Target, a bacterial endonuclease: MENLKKIKYTELNSKQKENYNFHKVASSLADYGFNSLRLNDDWQGADFIAINGDDMMKIQLKGRFTVDKKYINKEIYIAFIENDVIKLYRHDDAVAELPDNIKNSSSWSEFGGYSWGKTPKIYNSIIKEL

Starting design, a helical minibinder of 88 residues: NSKSKGKREMTEKEFDELLERLKKAGASEELLEVIKEVYQQMKARGLLNLALVVIAKILKSAAKDEKYSDETVQKFRKVLIEAFEKFQ

Folding the sequences together gives this model.
């Protein structure tokens, strides 16, 4: 099967990365009994809804650990992939632990968001590795 | 999953009636489209026994974010209560 060649993630464009991340995250959530329902358009900041019985998560896919004012109080979970590990967290929990230097940064105060190149260790307790 | 046990599945006709009641109660077109999209995907996956619970969660989320009046939120609750009584 010569057509089965592994890709390099870094060579994917932005939309291809989002689609790749969706399939990886949704597949991992299936091990926890969740069905992932992809939405045509973002709804309340969610890329998809994950359902397991009575449990529902509104999930936004990101490339990195991220906080954004537009997700505050929307009960959004964020999923991303870091070093081949799929990570999930409640966005409002991350905002609750936001360091003062980030709160005071222009990125947060003026532009309403911040993303880390590497997840800070202070957030380890709120991140679920799938 | 104890909450999903014993619930019967909503028919397409019953779902259409639920949507119309939500529309009359004041649900936005965007909200109705999300509910339709979720219902169709749940149907395709054989999850219709959970559809009403998931719709209730979607409505709760929308009520919090879309700034519906208290009167409208109460109308949503009435529609859901009557639906739960019918499909339990």
């Amino acid at each position: 099967m010569e057509n089965l060649k592994k890709i390099k993630y870094t060579e994917l464009n932005s939309k291809q990365k989002e689609n790749y991340n969706f399939h990886k995250v949704a597949s991992s959530l299936a091990d926890y009994g969740f069905n992932s329902l992809r939405l045509n358009d973002d709804w309340q900041g969610a890329d998809f809804i994950a359902i397991n019985g009575d449990d529902m998560m509104k999930i936004q896919l990101k490339g990195r650990f991220t906080v954004d004012k537009k997700y505050i109080n929307k009960e959004i979970y964020i999923a991303f992939i870091e070093n081949d590990v799929i990570k999930l967290y409640r966005h409002d929990d991350a905002v609750a632990e936001l360091p003062d230097n980030i709160k005071n940064s222009s990125s947060w105060s003026e532009f309403g968001g911040y993303s880390w190149g590497k997840t800070p260790k202070i957030y380890n307790s709120i991140i679920k590795e799938l | 999953n104890s909450k999903s046990k014993g619930k019967r599945e909503m028919t397409e006709k019953e779902f259409d009636e639920l949507l119309e009641r939500l529309k009359k109660a004041g649900a936005s077109e965007e909200l109705l489209e999300v509910i339709k999209e979720v219902y169709q995907q749940m149907k395709a996956r054989g999850l219709l026994n959970l559809a009403l619970v998931v719709i209730a969660k979607i409505l709760k989320s929308a009520a919090k974010d879309e700034k519906y009046s208290d009167e409208t939120v109460q109308k949503f609750r009435k529609v859901l209560i009557e639906a739960f009584e019918k499909f339990q």

No binder described here was made or tested; all structures and binding outcomes were computed.

The site spanned target strands bearing Leu37, Ile51 and Met56, and loops bearing Asn40, Trp43, Gln44, Asp54, Lys74 and Glu75. The binder met it with helices 2 and 3. Binder Val34 and Ile58 lay against target Trp43, and binder Met42 and Val54 against target Ile51, with hydrogen bonds and salt bridges around them. Each variant was made from the best design so far and compared with it.

## Variant 1

Following Asp65His, predicted binding was essentially unaltered. At the end of binder helix 3, aspartate had formed a salt bridge with target Lys74. Histidine gave this up but hydrogen-bonded to target Glu75 and the Asn73 backbone, while binder Glu66 gained hydrogen bonds to target Trp43 and Gln44. Gains and losses apparently balanced, and the change was not kept.

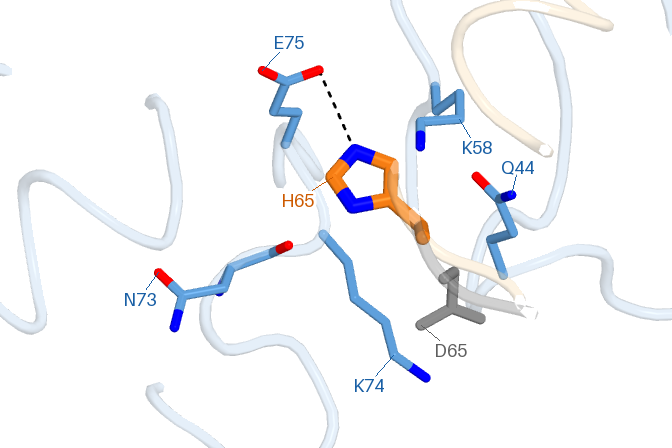
Asp65His near target Gln44, Asn73, Lys74 and Glu75, with the old side chain gray, the new one orange and target residues blue. These views use one predicted model apiece and draw its polar contacts as dashes; a bond that most other predictions lack is treated as absent in the text.

## Variant 2

With Val53Thr, the binder was expected to bind about equally well. The helix 3 valine had rested against target Asp54, which the similarly shaped but polar threonine only grazed. That contact seemed to matter little, and valine stayed.

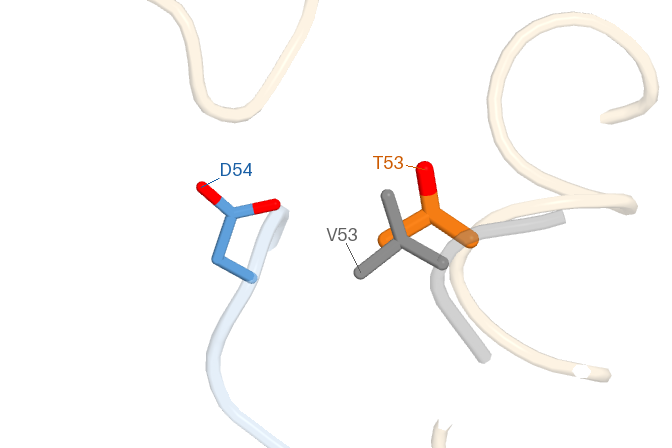
Val53Thr beside target Asp54.

## Variant 3

The Glu30Asp + Leu47Phe + Ile58Val + Asp65Lys form was predicted to grip the target far less tightly, and no reliable complex emerged. Lysine at binder position 65 would have turned attraction to target Lys74 into repulsion, and valine at 58 offered less surface to target Trp43. Either could have contributed, but neither was tried alone. The set was dropped.

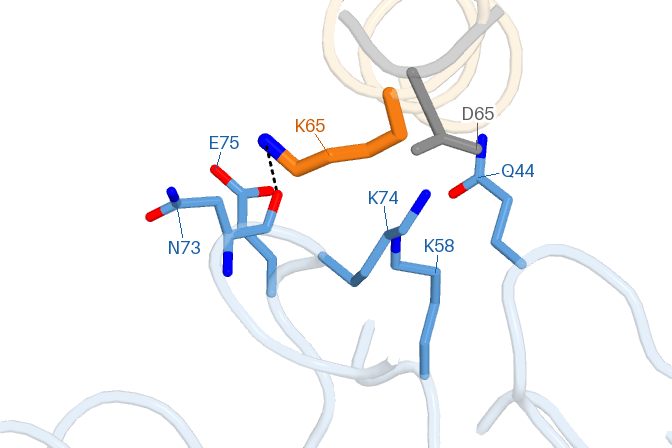
Asp65Lys with target Gln44, Lys74 and Glu75.

## Variant 4

For Glu33Ser, the prediction placed binding level with the best design so far. Neither side chain at this helix 2 position held a lasting contact with the target, so removing the charge probably had little to affect. Glutamate was retained.

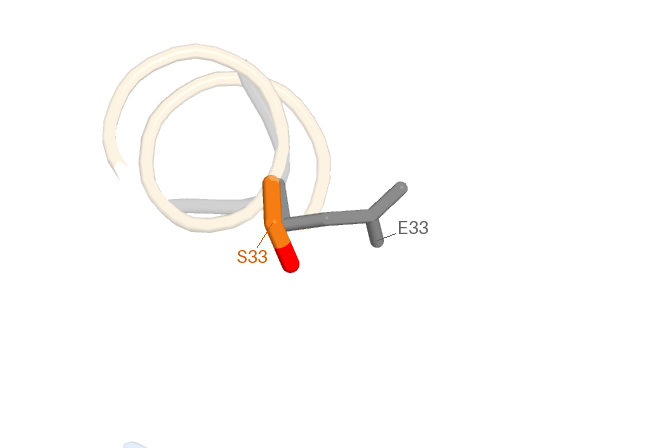
Glu33Ser, with no target residue close enough to draw.

## Variant 5

Against the target, the Asn1Leu + Glu30Ser + Val34Lys + Val54Ala variant was predicted to perform much worse, and its placement was uncertain. Binder Val34 had lain against target Trp43, and binder Val54 against target Ile51. Putting a charge into one hydrophobic contact while shrinking the other plausibly undermined both helices. None of the changes was kept.

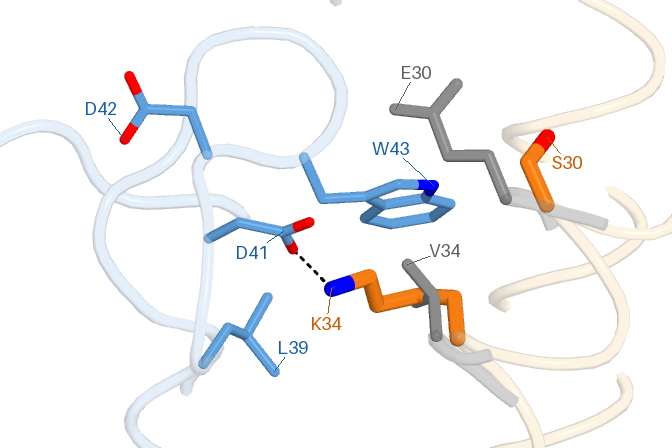
Val34Lys and Glu30Ser near target Leu39, Asp42 and Trp43.

## Variant 6

For Asn1His + Lys3Arg + Glu37Lys + Val54Leu, the computed verdict was strongly unfavorable. Binder Glu37 had hydrogen-bonded to both the backbone and side chain of target Asn40. Lysine, whose side chain cannot accept hydrogen bonds, only brushed target Arg38 and Asn40.

Binder Leu54 still met target Ile51, but binder Met42 lost its contact there. Positions 1 and 3 stayed clear of the target, making 37 and 54 the likelier causes. The variant was discarded.

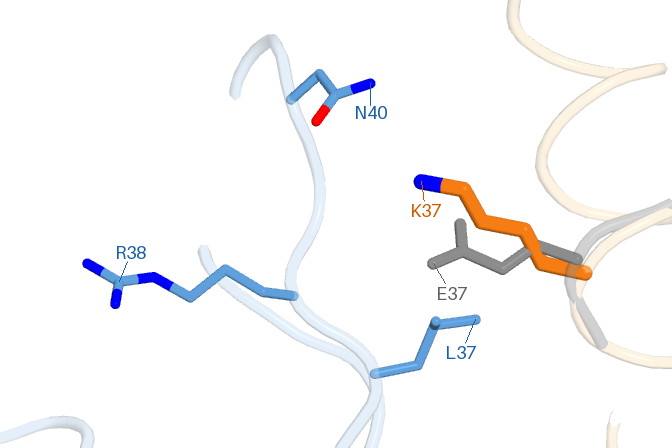
Glu37Lys near target Leu37, Arg38 and Asn40, with the old binder laid onto the new pose.

## Variant 7

Following Asn1Thr + Arg45Pro + Asp65Met + Glu66Ala, predicted binding was greatly reduced. Binder Arg45 had hydrogen-bonded to the target Ser36 backbone and leaned on target Leu37. Proline did neither and may have distorted helix 2. Binder Met65 lay against target Lys74 but could not form a salt bridge.

The binder shifted, losing contacts with target Asn35 and Gly53. New ones, including a salt bridge from binder Lys57 to target Asp54, evidently did not compensate, and the set was dropped.

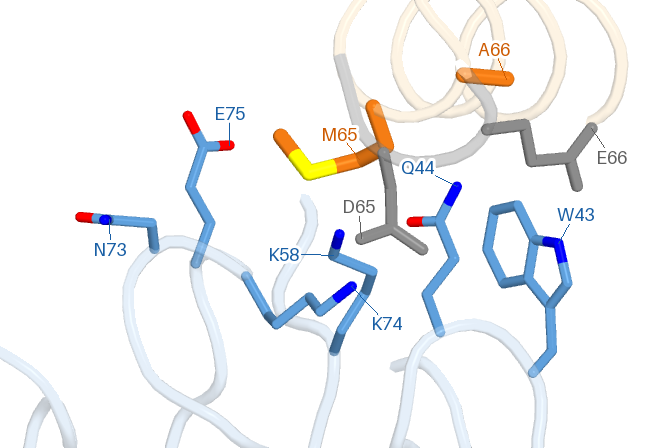
Asp65Met and Glu66Ala near target Trp43, Gln44, Lys74 and Glu75.

## Variant 8

With Ser61Lys, the binder was expected to bind far worse, and no dependable arrangement was found. The helix 3 serine had hydrogen-bonded to target Gln44 and Lys58. A long, positive side chain probably crowded this spot and repelled the target lysine. Because the change came alone, the loss could be assigned to position 61, and serine stayed.

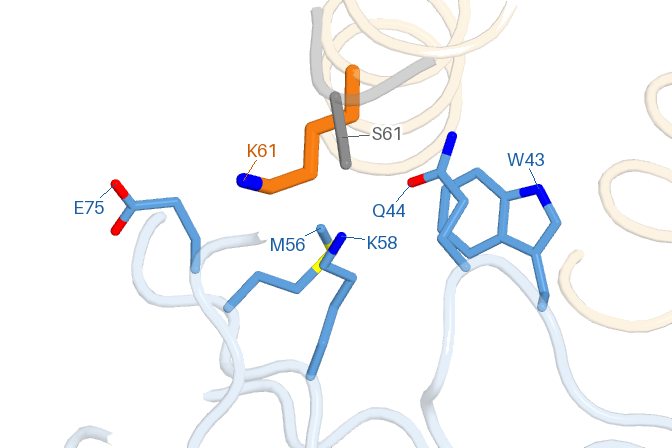
Ser61Lys among target Trp43, Gln44, Met56 and Lys58.

## Variant 9

The Arg45Gln form was predicted to grip the target more tightly. In helix 2, glutamine preserved the hydrogen bond to the target Ser36 backbone but gave up arginine's contact with target Leu37. Binder Gln41 also came to rest against target Arg38. A shorter, neutral hydrogen-bond donor may have let the helix settle better along this strand. This became the best design so far.

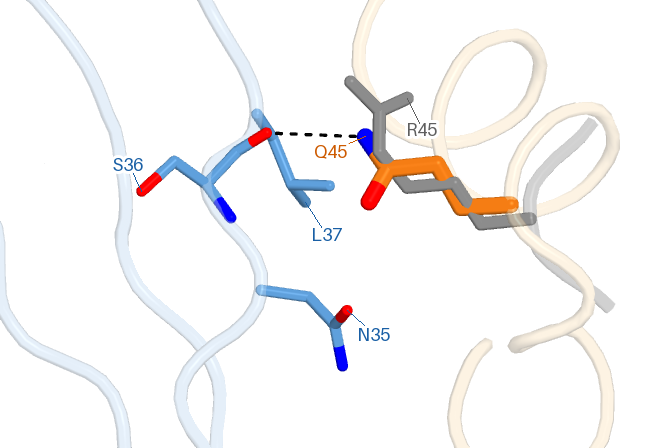
Arg45Gln beside target Asn35, Ser36 and Leu37.

## Variant 10

For Gln45Lys + Leu47Gln + Val54Ala + Lys57Glu, the prediction placed binding far below the best design so far. Binder Lys45 touched target Leu37 but lacked the bond to the Ser36 backbone, and binder Ala54 scarcely reached target Ile51. Binder Glu57 lost lysine's hydrogen bond to the target Asp54 backbone and set a negative charge beside that acid.

These losses seemed to outweigh the gains, which included a hydrogen bond from binder Gln47 to target Asn35. Nothing was carried forward.

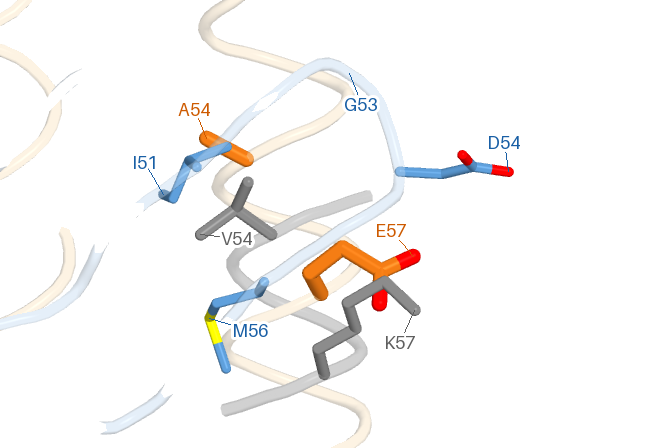
Lys57Glu and Val54Ala near target Ile51, Asp54 and Met56.

## Variant 11

Against the target, the Leu50Val + Val54Asn + Ile58Tyr + Asp65Ser variant was predicted to perform much worse, with no trustworthy binding position. Binder Asn54 would have put a polar group against target Ile51, Tyr58 extra bulk against target Trp43, and Ser65 a neutral group where the salt bridge to target Lys74 had been. Their effects could not be separated, and all the changes were dropped.

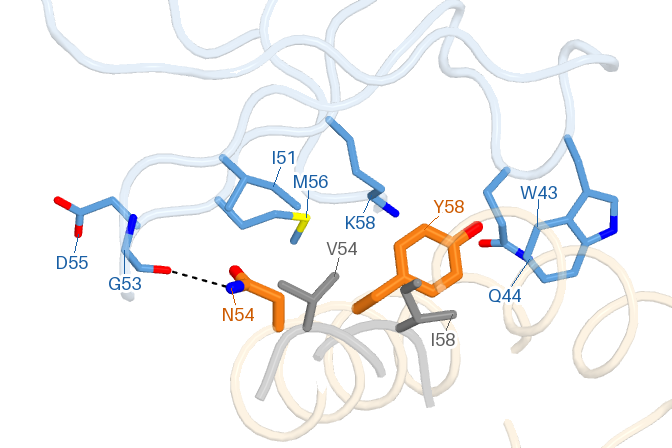
Ile58Tyr and Val54Asn near target Trp43, Ile51 and Met56.

## Variant 12

For Val53Thr, now on the design carrying Gln45, the computed verdict was neutral. Threonine made only glancing contact with target Gly53 and Asp54. As before, loosening valine's contact with the target aspartate had no evident cost, and the change was not kept.

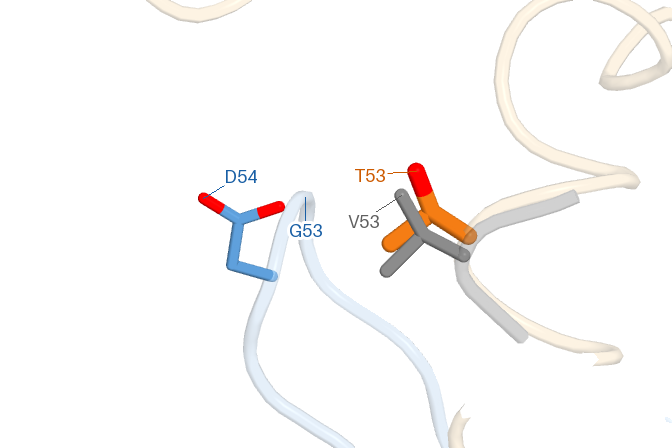
Val53Thr beside target Gly53 and Asp54.

## Variant 13

Following Val53Leu, predicted binding was about the same. Although larger than valine, leucine only skimmed target Asp54. Together with the threonine results, this suggested a tolerant edge position with no pocket to fill. Valine remained.

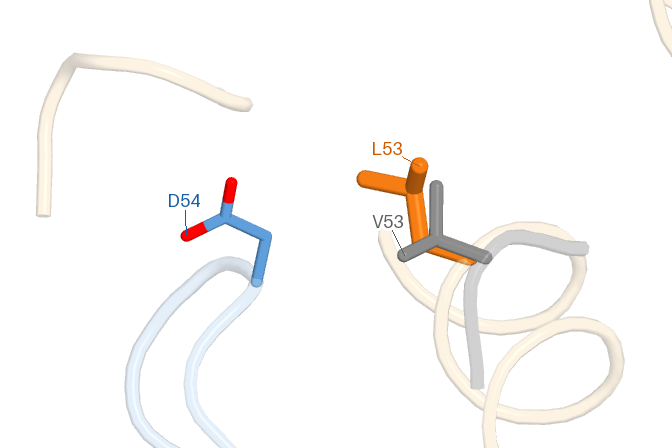
Val53Leu beside target Asp54.

## Variant 14

With Glu30His + Glu37Gln + Lys57Leu + Asp65His, the binder was expected to bind better. In helix 2, Glu30 had hardly reached target Trp43, whereas His30 lay against it and hydrogen-bonded to the target Asp42 backbone. Binder Gln37 made a hydrogen bond to the target Asn40 backbone that glutamate had lacked in the best design so far. Removing acids near the target's acidic loop may also have helped.

In helix 3, Leu57 lost lysine's hydrogen bond but stayed against target Asp54 and Met56, the latter a natural partner for a hydrophobic side chain. Binder His65 again traded the Lys74 salt bridge for hydrogen bonds to target Glu75 and the Asn73 backbone. Binder Ser61 and Glu66 gained contacts with target Trp43.

Asp65His alone had been neutral on the starting design, so the gain probably involved the other changes, though none could be singled out. The whole set was carried forward as the best design so far.

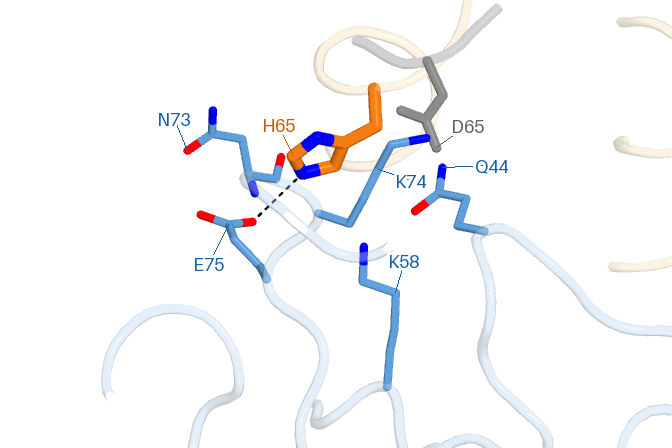
Asp65His with target Gln44, Asn73, Lys74 and Glu75.

## Variant 15

The Val34Pro + Val38Met + Lys64Pro + His65Phe form was predicted to grip the target far less tightly, and no credible complex was obtained. Prolines could have disrupted both contacting helices. Binder Pro64 also removed a salt bridge to target Glu75, and phenylalanine could not supply histidine's hydrogen bonds. The set was discarded.

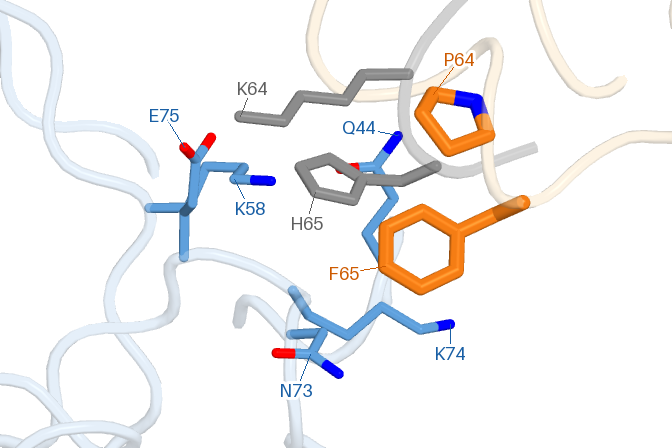
His65Phe and Lys64Pro near target Gln44, Lys74 and Glu75, with the variant laid onto the earlier design's pose.

## Variant 16

For Lys86Val, the prediction placed binding level with the best design so far. This position lay in binder helix 4, where neither residue engaged the target, which probably explained the indifference. Lysine was retained.

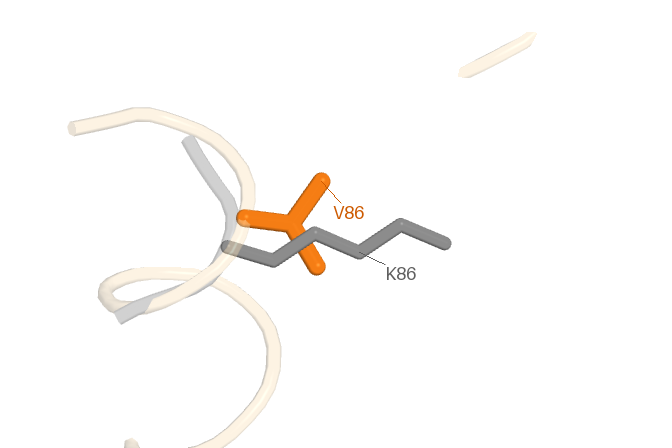
Lys86Val, with no target residue close enough to draw.

## Variant 17

Against the target, the Val38Lys + Leu47Phe + Ile58Leu + Ala62Asp variant was predicted to perform much worse, and could not be placed reliably. Binder Val38 had sat at the fringe of target Leu37, Leu39 and Ile49, and binder Ala62 close to target Trp43 and Gln44. Charges in these largely hydrophobic surroundings were probably costly, although the altered shapes against target Asn35 and Trp43, from binder Phe47 and Leu58, could also have mattered. None was kept.

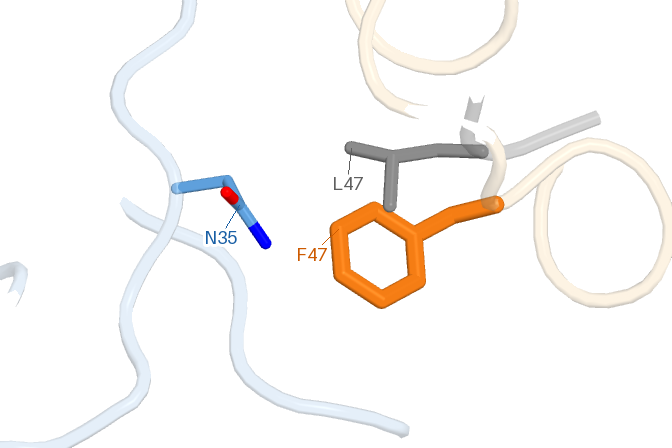
Leu47Phe beside target Asn35, with the variant laid onto the earlier design's pose.

## Variant 18

For Lys5Ala, the computed verdict was neutral. Neither residue in this loop near the binder's N-terminus made a stable contact with the target, and the change was not kept.

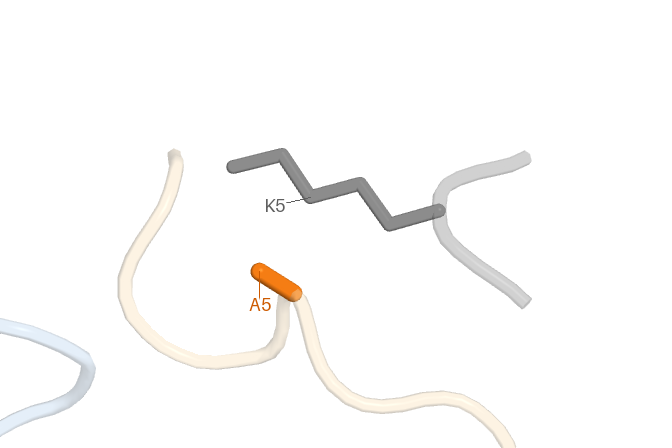
Lys5Ala, with the old binder laid onto the new pose and no target residue close enough to draw.

## The final design

The best design overall was variant 14: NSKSKGKREMTEKEFDELLERLKKAGASEHLLEVIKQVYQQMKAQGLLNLALVVIALILKSAAKHEKYSDETVQKFRKVLIEAFEKFQ

It carried Glu30His + Glu37Gln + Arg45Gln + Lys57Leu + Asp65His. Its interface was modelled with confidence, and it was predicted to bind far better than the starting design.

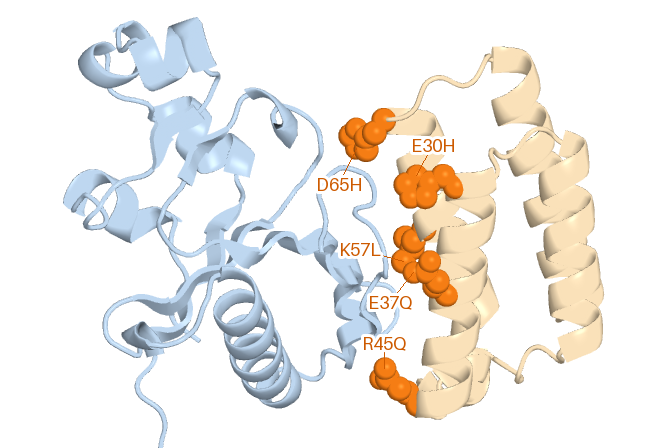
The final complex, with the target pale blue, the binder pale orange and side chains that differ from the start as orange spheres.

## What the predictions favored

The predictions favored medium-sized hydrophobic side chains at the center: binder Val34 and Ile58 on target Trp43, Val54 on target Ile51, and Leu57 on target Met56. Every variant that altered position 34, 54 or 58 fared much worse, though always with other changes present.

Around that center, they favored largely uncharged residues able to hydrogen-bond to the target backbone: binder His30 to Asp42, Gln37 to Asn40, Gln41 to Arg38, and Gln45 to Ser36. Only Gln45 was shown to help on its own. Position 61 appeared to need a small polar side chain such as serine, facing target Gln44 and Lys58. Binder Lys64 paired with target Glu75, and position 65 accepted aspartate or histidine. Position 53 was tolerant, as were the noncontacting positions 5, 33 and 86.

The clearest thing to avoid was lysine at binder position 61. On the weaker evidence of combined changes, the predictions also disfavored prolines in the contacting helices, charges at 34, 38 or 62, a shrunken or polar residue at 54, and like charges facing target Asp54 or Lys74.